# Side-chain variants of a nanobody against holo-[acyl-carrier-protein] synthase

The target is holo-[acyl-carrier-protein] synthase from Spirochaetia.

Target sequence: MILGLGTDIVENKRIARIFKRHGRHFLERIFTEEEIEYCLSHQDPVPYLAARFAVKEAAVKALNIRERIGLLYRDIEVAGRVYGKKKLRLNGRAGDIAENLGVKHHHLSLTHSDDLSVAVVIFES

Starting nanobody, numbered sequentially along the chain: QLQLVESGGGLVQAGGSMRLSCAASRNVDFNYAGWHRQAPGKQRELVAKIVYGAPYYADSVKGRFTISRDNTKNTVYLQMNSLKVEDTAVYYCAAGNSPSYYDYWGQGTQVTVSS

Predicted structure:
Amino acid sequence: MILGLGTDIVENKRIARIFKRHGRHFLERIFTEEEIEYCLSHQDPVPYLAARFAVKEAAVKALNIRERIGLLYRDIEVAGRVYGKKKLRLNGRAGDIAENLGVKHHHLSLTHSDDLSVAVVIFES
Amino acid sequence: QLQLVESGGGLVQAGGSMRLSCAASRNVDFNYAGWHRQAPGKQRELVAKIVYGAPYYADSVKGRFTISRDNTKNTVYLQMNSLKVEDTAVYYCAAGNSPSYYDYWGQGTQVTVSS
């Protein structure tokens, strides 16, 4: 049974502007070290960062999180180092909410163009 | 005509340290800067880069090398510690403002690590 669905669209240029303005501090606030390493390994990390940001927003929507106190975007992690095989890891408050809802399965799809990044997240029992 | 000029290369014994410098011939604010290296018979590989002030290191040099930038001197540095024979290569500085490309490359400086 589908427990939640979320989607999000992020402009790559928005992420580029924030990253340029705040540098590594932006990255550490939003992304795990593994996500940072993966994204920075690409010549242009911005679409990869934007896609992961979109995943985090889509997951928040899919969990129907209305109060964000104690919610860390680092706790919603895109894991995986192989083309087309991305996995969602939930920790901290996001993990607790998913567990309390009875989430047993995660589904994630993400893509990006030169301009936009899109993510879809589905949680199932 | 913007040029990148590397300096600081040479001969060093294994376990030693060396600092490379890359100076731009004009005062230009690059979004992307980095160091690549090419050993004989091998393809050029990324060593370290700075993207919007965030550093990234290849696994082979992580913990031993430090990239830094002095904006007042338009210079990018590569501090290389605990050098290994495998670090022997020509080291190239690269910089640019395109998200996907380095627009400018230096001519390279030889680093030779002897056992």

Every structure and outcome below comes from computational prediction, and none has been measured in an assay.

## 1. Y32->K

Versus the incumbent, here the starting design, the Y32->K variant is predicted to be much the weaker binder. The binder's Y32, in CDR1, only grazes target D44. A lysine might seem a natural partner for that carboxylate, yet the candidate cannot be placed reliably on the target. So light a contact does not explain so large a loss.

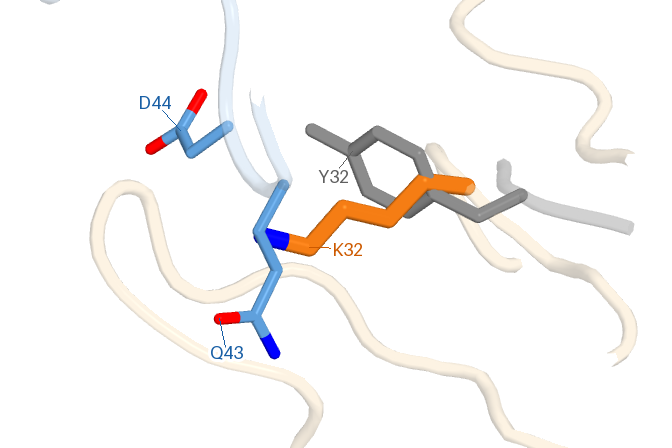
Y32->K near target Q43 and D44, with the old side chain in gray, the new one in orange and the target's residues in blue. In every panel, a dashed line is a polar contact in that particular model; a bond that most other predictions lack is treated as absent in the text.

## 2. Y52->M

With Y52->M on the binder, predicted binding is sharply down against the incumbent. This CDR2 tyrosine rests against F19 and K20 in a target helix, and with methionine no dependable complex emerges. A flat, rigid ring may suit the phenyl group and the lysine's hydrocarbon stem better than a flexible thioether chain does.

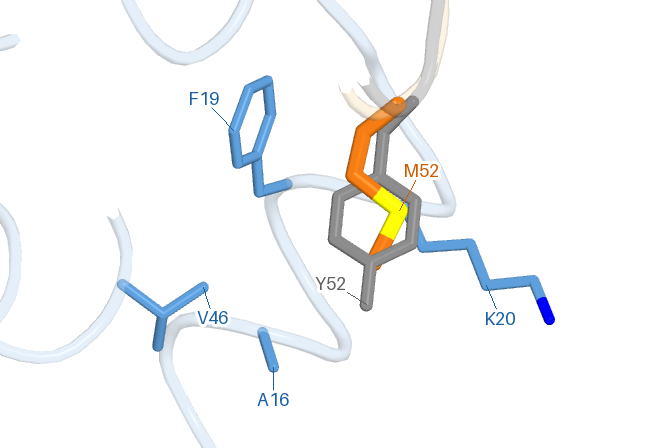
Y52->M, overlaid on the earlier pose, with target A16, F19, K20 and V46.

## 3. K49->T

Should K49->T be adopted, the target is expected to be held far more weakly. The binder's K49, in CDR2, donates hydrogen bonds to the backbone of target L40 and H42, where a helix gives way to a loop. Carbonyl oxygens at such a junction are good partners for an ammonium group. Threonine is uncharged and probably too short to reach them, and the candidate has no convincing binding mode.

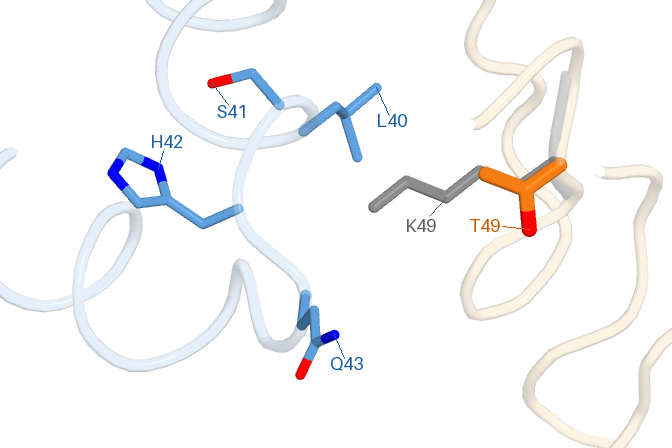
K49->T, overlaid on the earlier pose, with target L40, S41, H42 and Q43.

## 4. S100->I

The computed outcome for S100->I, with the incumbent as the point of comparison, is a loss. In CDR3, S100 lightly brushes target Q43 and D44. Isoleucine instead lies against target A16, F19 and V46, and the whole binder shifts.

In the new position, binder L46 gains packing and a backbone hydrogen bond with target Q43, while binder Y52 trades target K20 for R24. Binder V51 loses its hold on target F19 and P45. The new hydrophobic contacts apparently fail to repay the disturbance to CDR2.

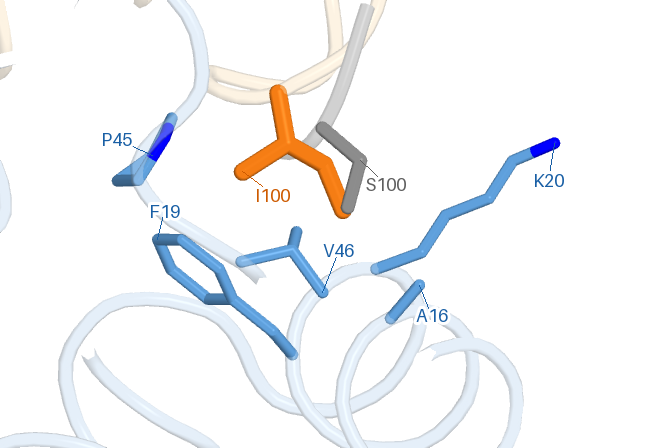
S100->I, with the old binder overlaid on the new pose, beside target A16, F19, K20, P45 and V46.

## 5. K49->L

The K49->L mutant is classed, by prediction, as strongly affinity-reducing. Leucine supplies hydrocarbon bulk, but its side chain cannot make lysine's hydrogen bonds to the backbone of target L40 and H42. No well-defined complex results, which suggests that nonpolar filling is not enough here.

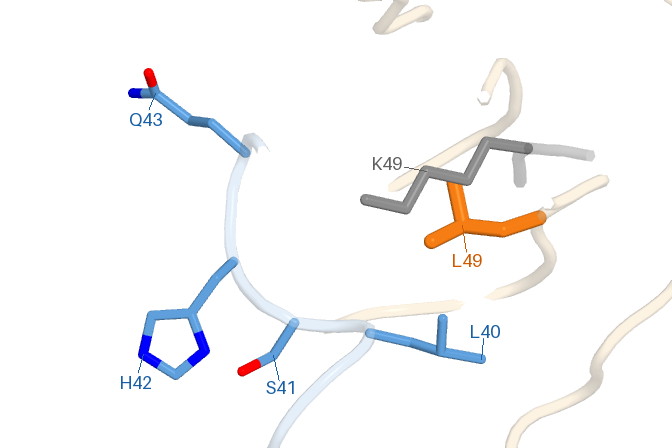
K49->L beside target L40, S41, H42 and Q43.

## 6. K49->N

Modelling estimates that K49->N greatly diminishes binding relative to the incumbent. Asparagine can donate hydrogen bonds, but it is neutral and much shorter than the lysine that reaches target L40 and H42. The candidate's placement is uncertain. Taken with threonine and leucine, this points to a need for reach, positive charge or both.

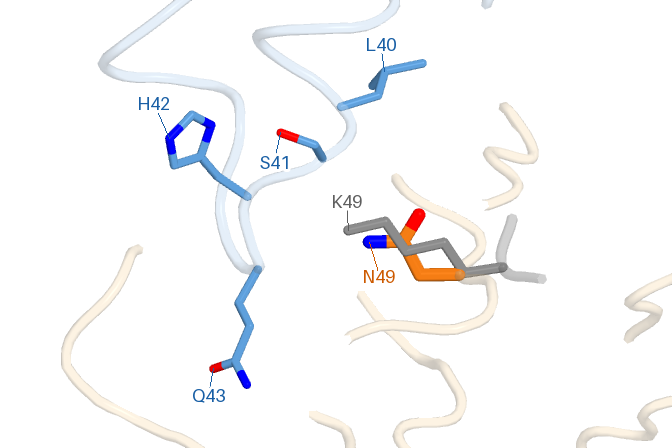
K49->N beside target L40, S41, H42 and Q43.

## 7. Y52->F

Versus the incumbent, the Y52->F variant is predicted to be by far the weaker binder. Phenylalanine retains the ring that meets target F19 and K20 and lacks only the hydroxyl, yet the candidate finds no settled position. The hydroxyl therefore seems to matter, although the tyrosine's modelled contacts include no hydrogen bond to the target that would explain why.

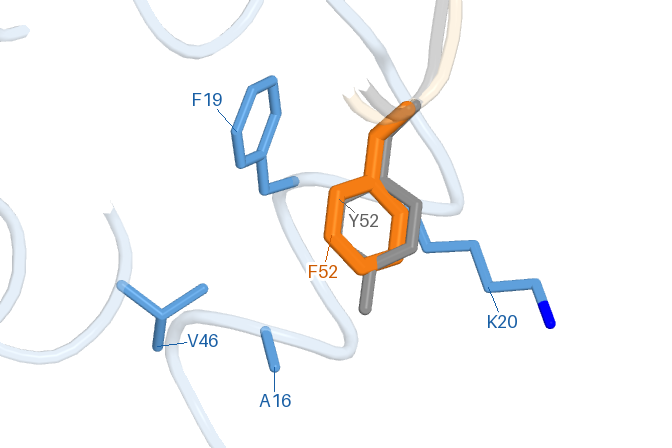
Y52->F, overlaid on the earlier pose, with target A16, F19, K20 and V46.

## 8. Y56->E

Y56->E on the binder sends predicted binding far below the incumbent's. Y56, in CDR2, lies across E37, L40 and S41 on a target helix. Glutamate removes that broad packing surface and would bring a negative charge near target E37, which already has binder D59 close by. Either effect could contribute to the lack of a reliable pose.

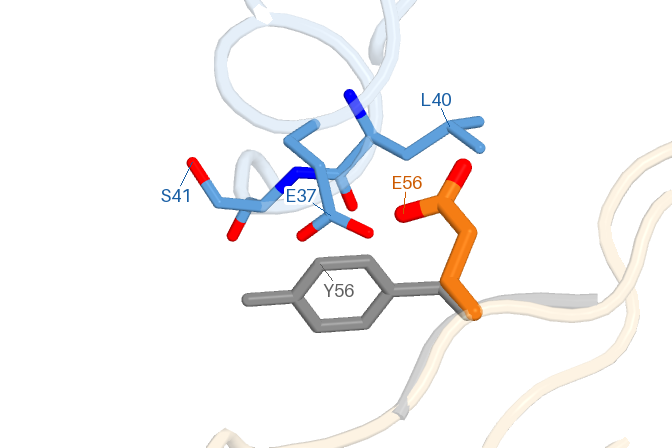
Y56->E, overlaid on the earlier pose, with target E37, L40 and S41.

## 9. Y52->L

Should Y52->L be adopted, a far weaker hold on the target is expected. Leucine is hydrophobic, but its branched chain has neither the flat face nor the polar tip of tyrosine. The packing against target F19 and K20 gives way to an ill-defined complex, so hydrophobicity alone appears insufficient.

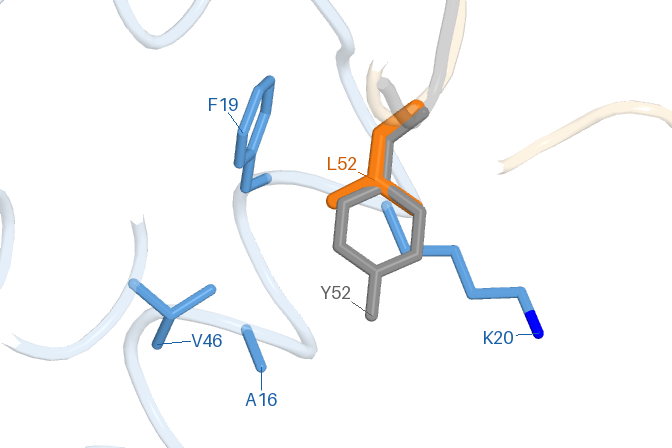
Y52->L, overlaid on the earlier pose, with target A16, F19, K20 and V46.

## 10. Y56->K

Compared with the incumbent, the predicted outcome for Y56->K is a heavy loss. Lysine could in principle pair with target E37, but the candidate cannot be positioned with confidence. Since both charges fare badly here, the likelier common cause is removal of the ring that covers target E37, L40 and S41.

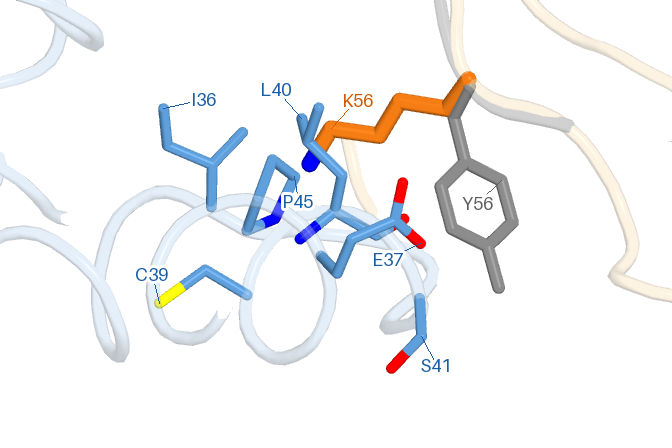
Y56->K, overlaid on the earlier pose, with target residues including E37, L40, S41 and P45.

## 11. Y56->V

Prediction places the Y56->V mutant in the strongly affinity-reducing class. Valine carries no charge and could suit target L40, but it is probably too small to span the stretch from E37 to S41 as tyrosine does. No trustworthy arrangement of the two proteins is found.

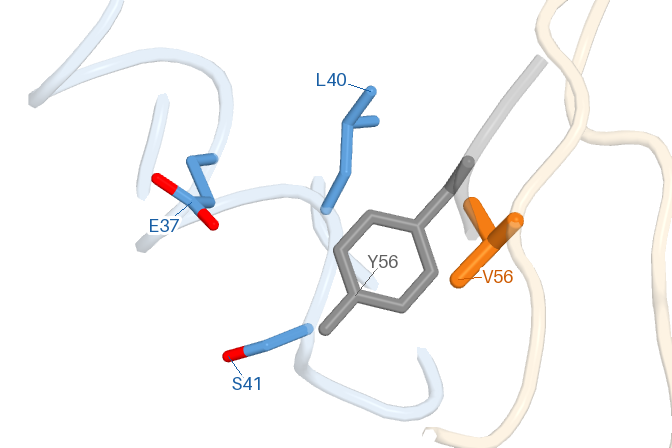
Y56->V beside target E37, L40 and S41.

## 12. Y52->G

The calculation estimates that Y52->G severely diminishes binding relative to the incumbent. Glycine leaves no side chain to meet target F19 and K20 and may also loosen the CDR2 loop. The binding mode is unresolved, as it is with the larger replacements already tried here.

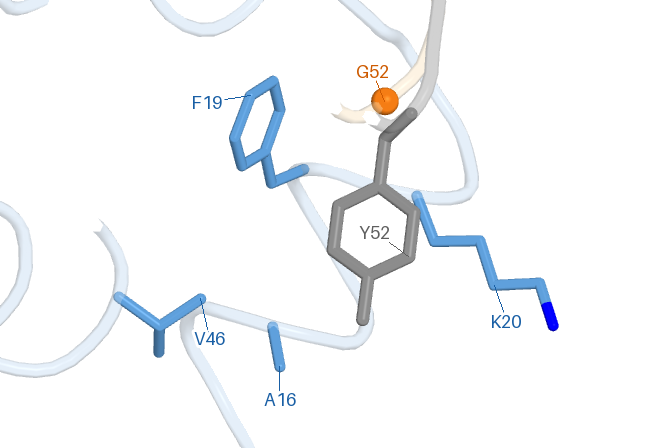
Y52->G, overlaid on the earlier pose, with target A16, F19, K20 and V46.

## 13. Y101->R

Versus the incumbent, the Y101->R variant is predicted to be the stronger binder. The CDR3 tyrosine has no persistent contact with the target, whereas arginine just reaches target Q43. A long cationic side chain may suit this polar target loop, which also carries D44, but no salt bridge appears and the faint contact does not fully explain the gain. The mutation is carried forward, and this candidate becomes the incumbent.

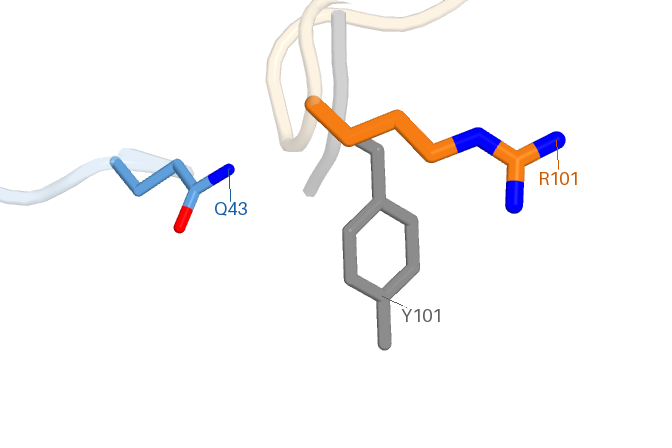
Y101->R beside target Q43.

## 14. Y56->L

With Y56->L on the binder, computed binding is steeply down against the new incumbent. Leucine meets the same target residues as tyrosine, namely E37, L40 and S41. Binder D59 also ceases to lie near the like charge of target E37, which should if anything help. The contacts alone thus leave the loss unexplained, though leucine may fit the helix surface less closely than a flat ring.

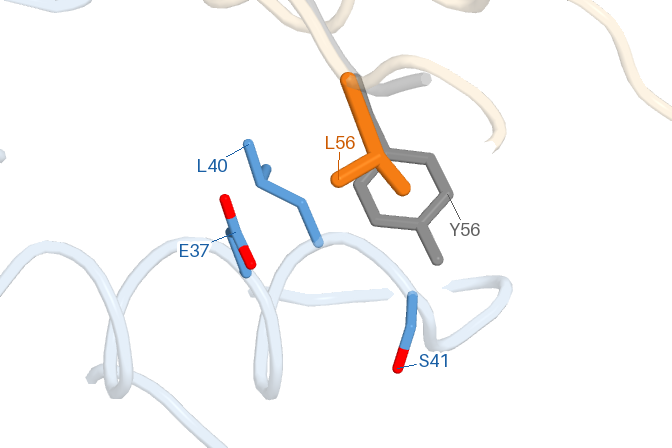
Y56->L beside target E37, L40 and S41.

## 15. A54->G

Should A54->G be adopted, the target is predicted to be held much more weakly than by the incumbent. In CDR2, A54 tucks against target F19 and R24. Removing just its methyl group leaves the candidate without a credible pose. Lost packing may be responsible, as may the extra backbone freedom of glycine, and this mutation cannot separate the two.

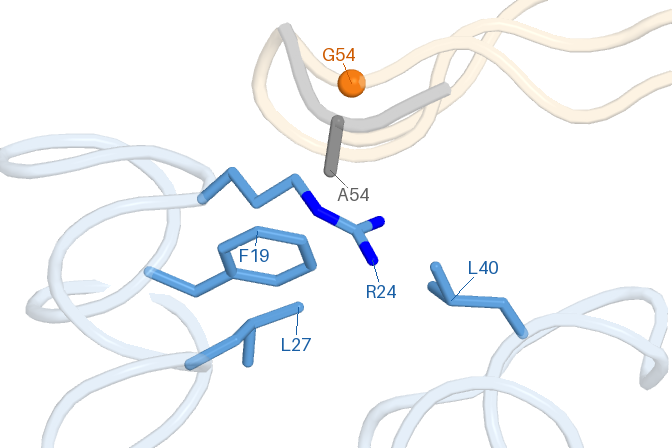
A54->G beside target F19, R24, L27 and L40.

## 16. Y52->F with R101 present

The modelled outcome for Y52->F, now compared with the incumbent carrying R101, is a loss. This time phenylalanine keeps the packing against target F19 and K20, and the penalty is milder than in candidate 7. Binder R101 may help the complex tolerate the change. Tyrosine is preferred in both settings, for a reason the contacts do not reveal.

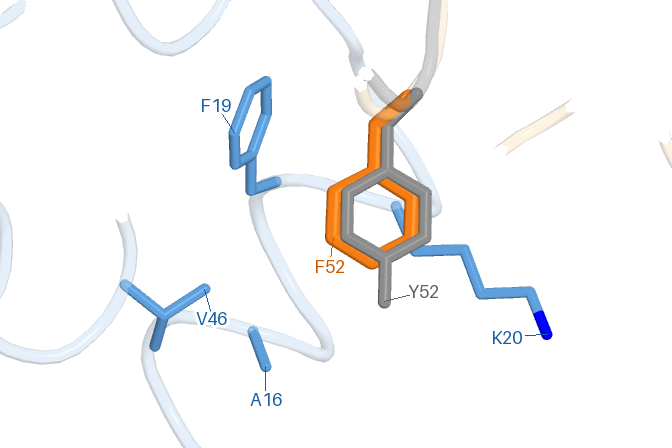
Y52->F beside target A16, F19, K20 and V46.

## 17. S100->G

The S100->G mutant is classed as affinity-enhancing in the prediction. In the incumbent, binder S100 forms a backbone hydrogen bond with target Q43, and glycine preserves it without a side chain. Elsewhere, binder V51 gains packing against target L40.

Glycine may let CDR3 adjust so that the binder seats more closely. That reading also fits candidate 4, where bulky isoleucine at this position shifts the binder and costs V51 its contacts. G100 is carried forward alongside R101 in the new incumbent.

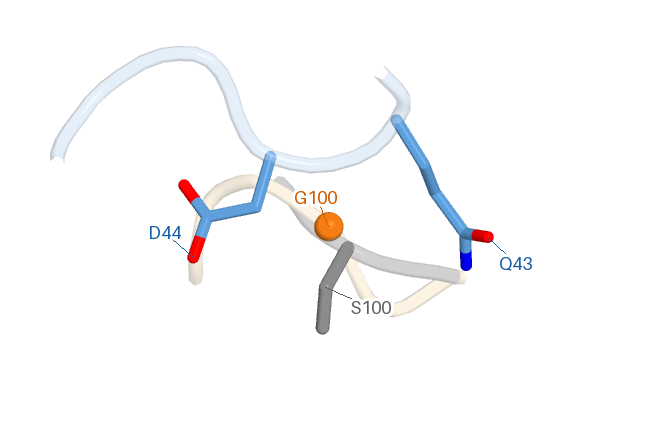
S100->G beside target Q43 and D44.

## 18. Y56->L with G100 and R101 present

Modelling estimates that Y56->L greatly diminishes binding against this incumbent too. As in candidate 14, leucine still touches target E37, L40 and S41, and binder D59 is no longer close to target E37. The change in CDR3 does not rescue the mutation. Keeping the same neighbours is evidently no guarantee of an equally good fit.

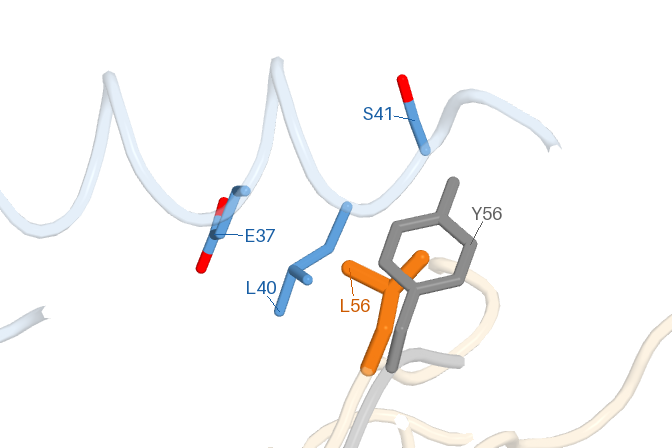
Y56->L with target E37, L40 and S41.

## 19. Y56->F

Versus the incumbent, the Y56->F variant is predicted to be about as good a binder. Phenylalanine covers target E37, L40 and S41 as tyrosine does. Given the losses with glutamate, lysine, valine and leucine, the aromatic ring appears to be the important feature, and the hydroxyl dispensable. The same substitution is costly at binder position 52, so how conservative a mutation is depends on its site. The incumbent stands, with Y56 retained.

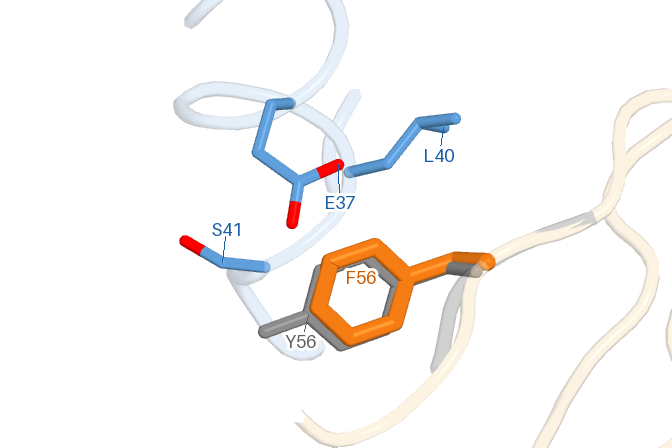
Y56->F beside target E37, L40 and S41.

## The resulting design and the target's preferences

The best design overall is candidate 17, which carries Y101->R and S100->G. It is predicted to bind far better than the starting design, although confidence in its modelled interface is only moderate.

Final sequence: QLQLVESGGGLVQAGGSMRLSCAASRNVDFNYAGWHRQAPGKQRELVAKIVYGAPYYADSVKGRFTISRDNTKNTVYLQMNSLKVEDTAVYYCAAGNSPGRYDYWGQGTQVTVSS

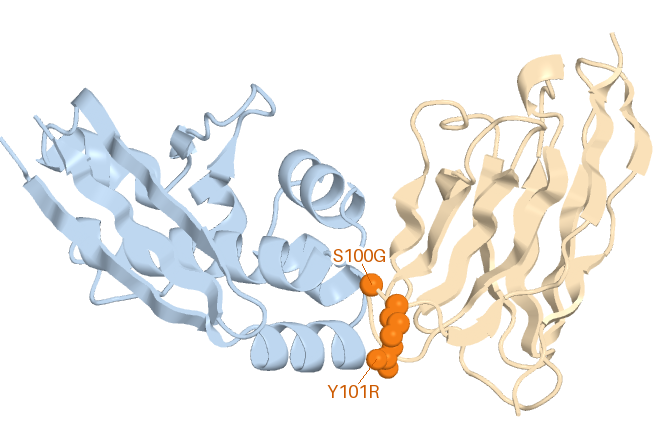
The whole final complex, with the target in pale blue, the binder in pale orange and the positions changed by S100->G and Y101->R as orange spheres.

The predictions favor a binder whose CDR2 carries most of the interface. Position 49 calls for lysine, a long, charged donor to the backbone of target L40 and H42. Position 52 does best with tyrosine against target F19 and K20, while position 56 accepts tyrosine or phenylalanine over target E37, L40 and S41. Small nonpolar side chains fill the space between, with binder A54 against target F19 and binder V51, which is never varied, against target F19, L40 and P45.

At the target's Q43 loop, the predictions favor keeping binder Y32, which in the final complex hydrogen-bonds to the backbone of Q43. They also favor glycine at binder position 100, bonding to the same residue through the backbone, and arginine over tyrosine at 101. In the binder's framework, K62 forms a salt bridge with target E37 and D59 stays near that like charge, but neither position is tested.

The changes to avoid in the binder, on these predictions, are shorter neutral residues at 49, nonaromatic residues at 52 or 56, loss of the hydroxyl at 52, glycine at 54, lysine at 32 and bulky isoleucine at 100.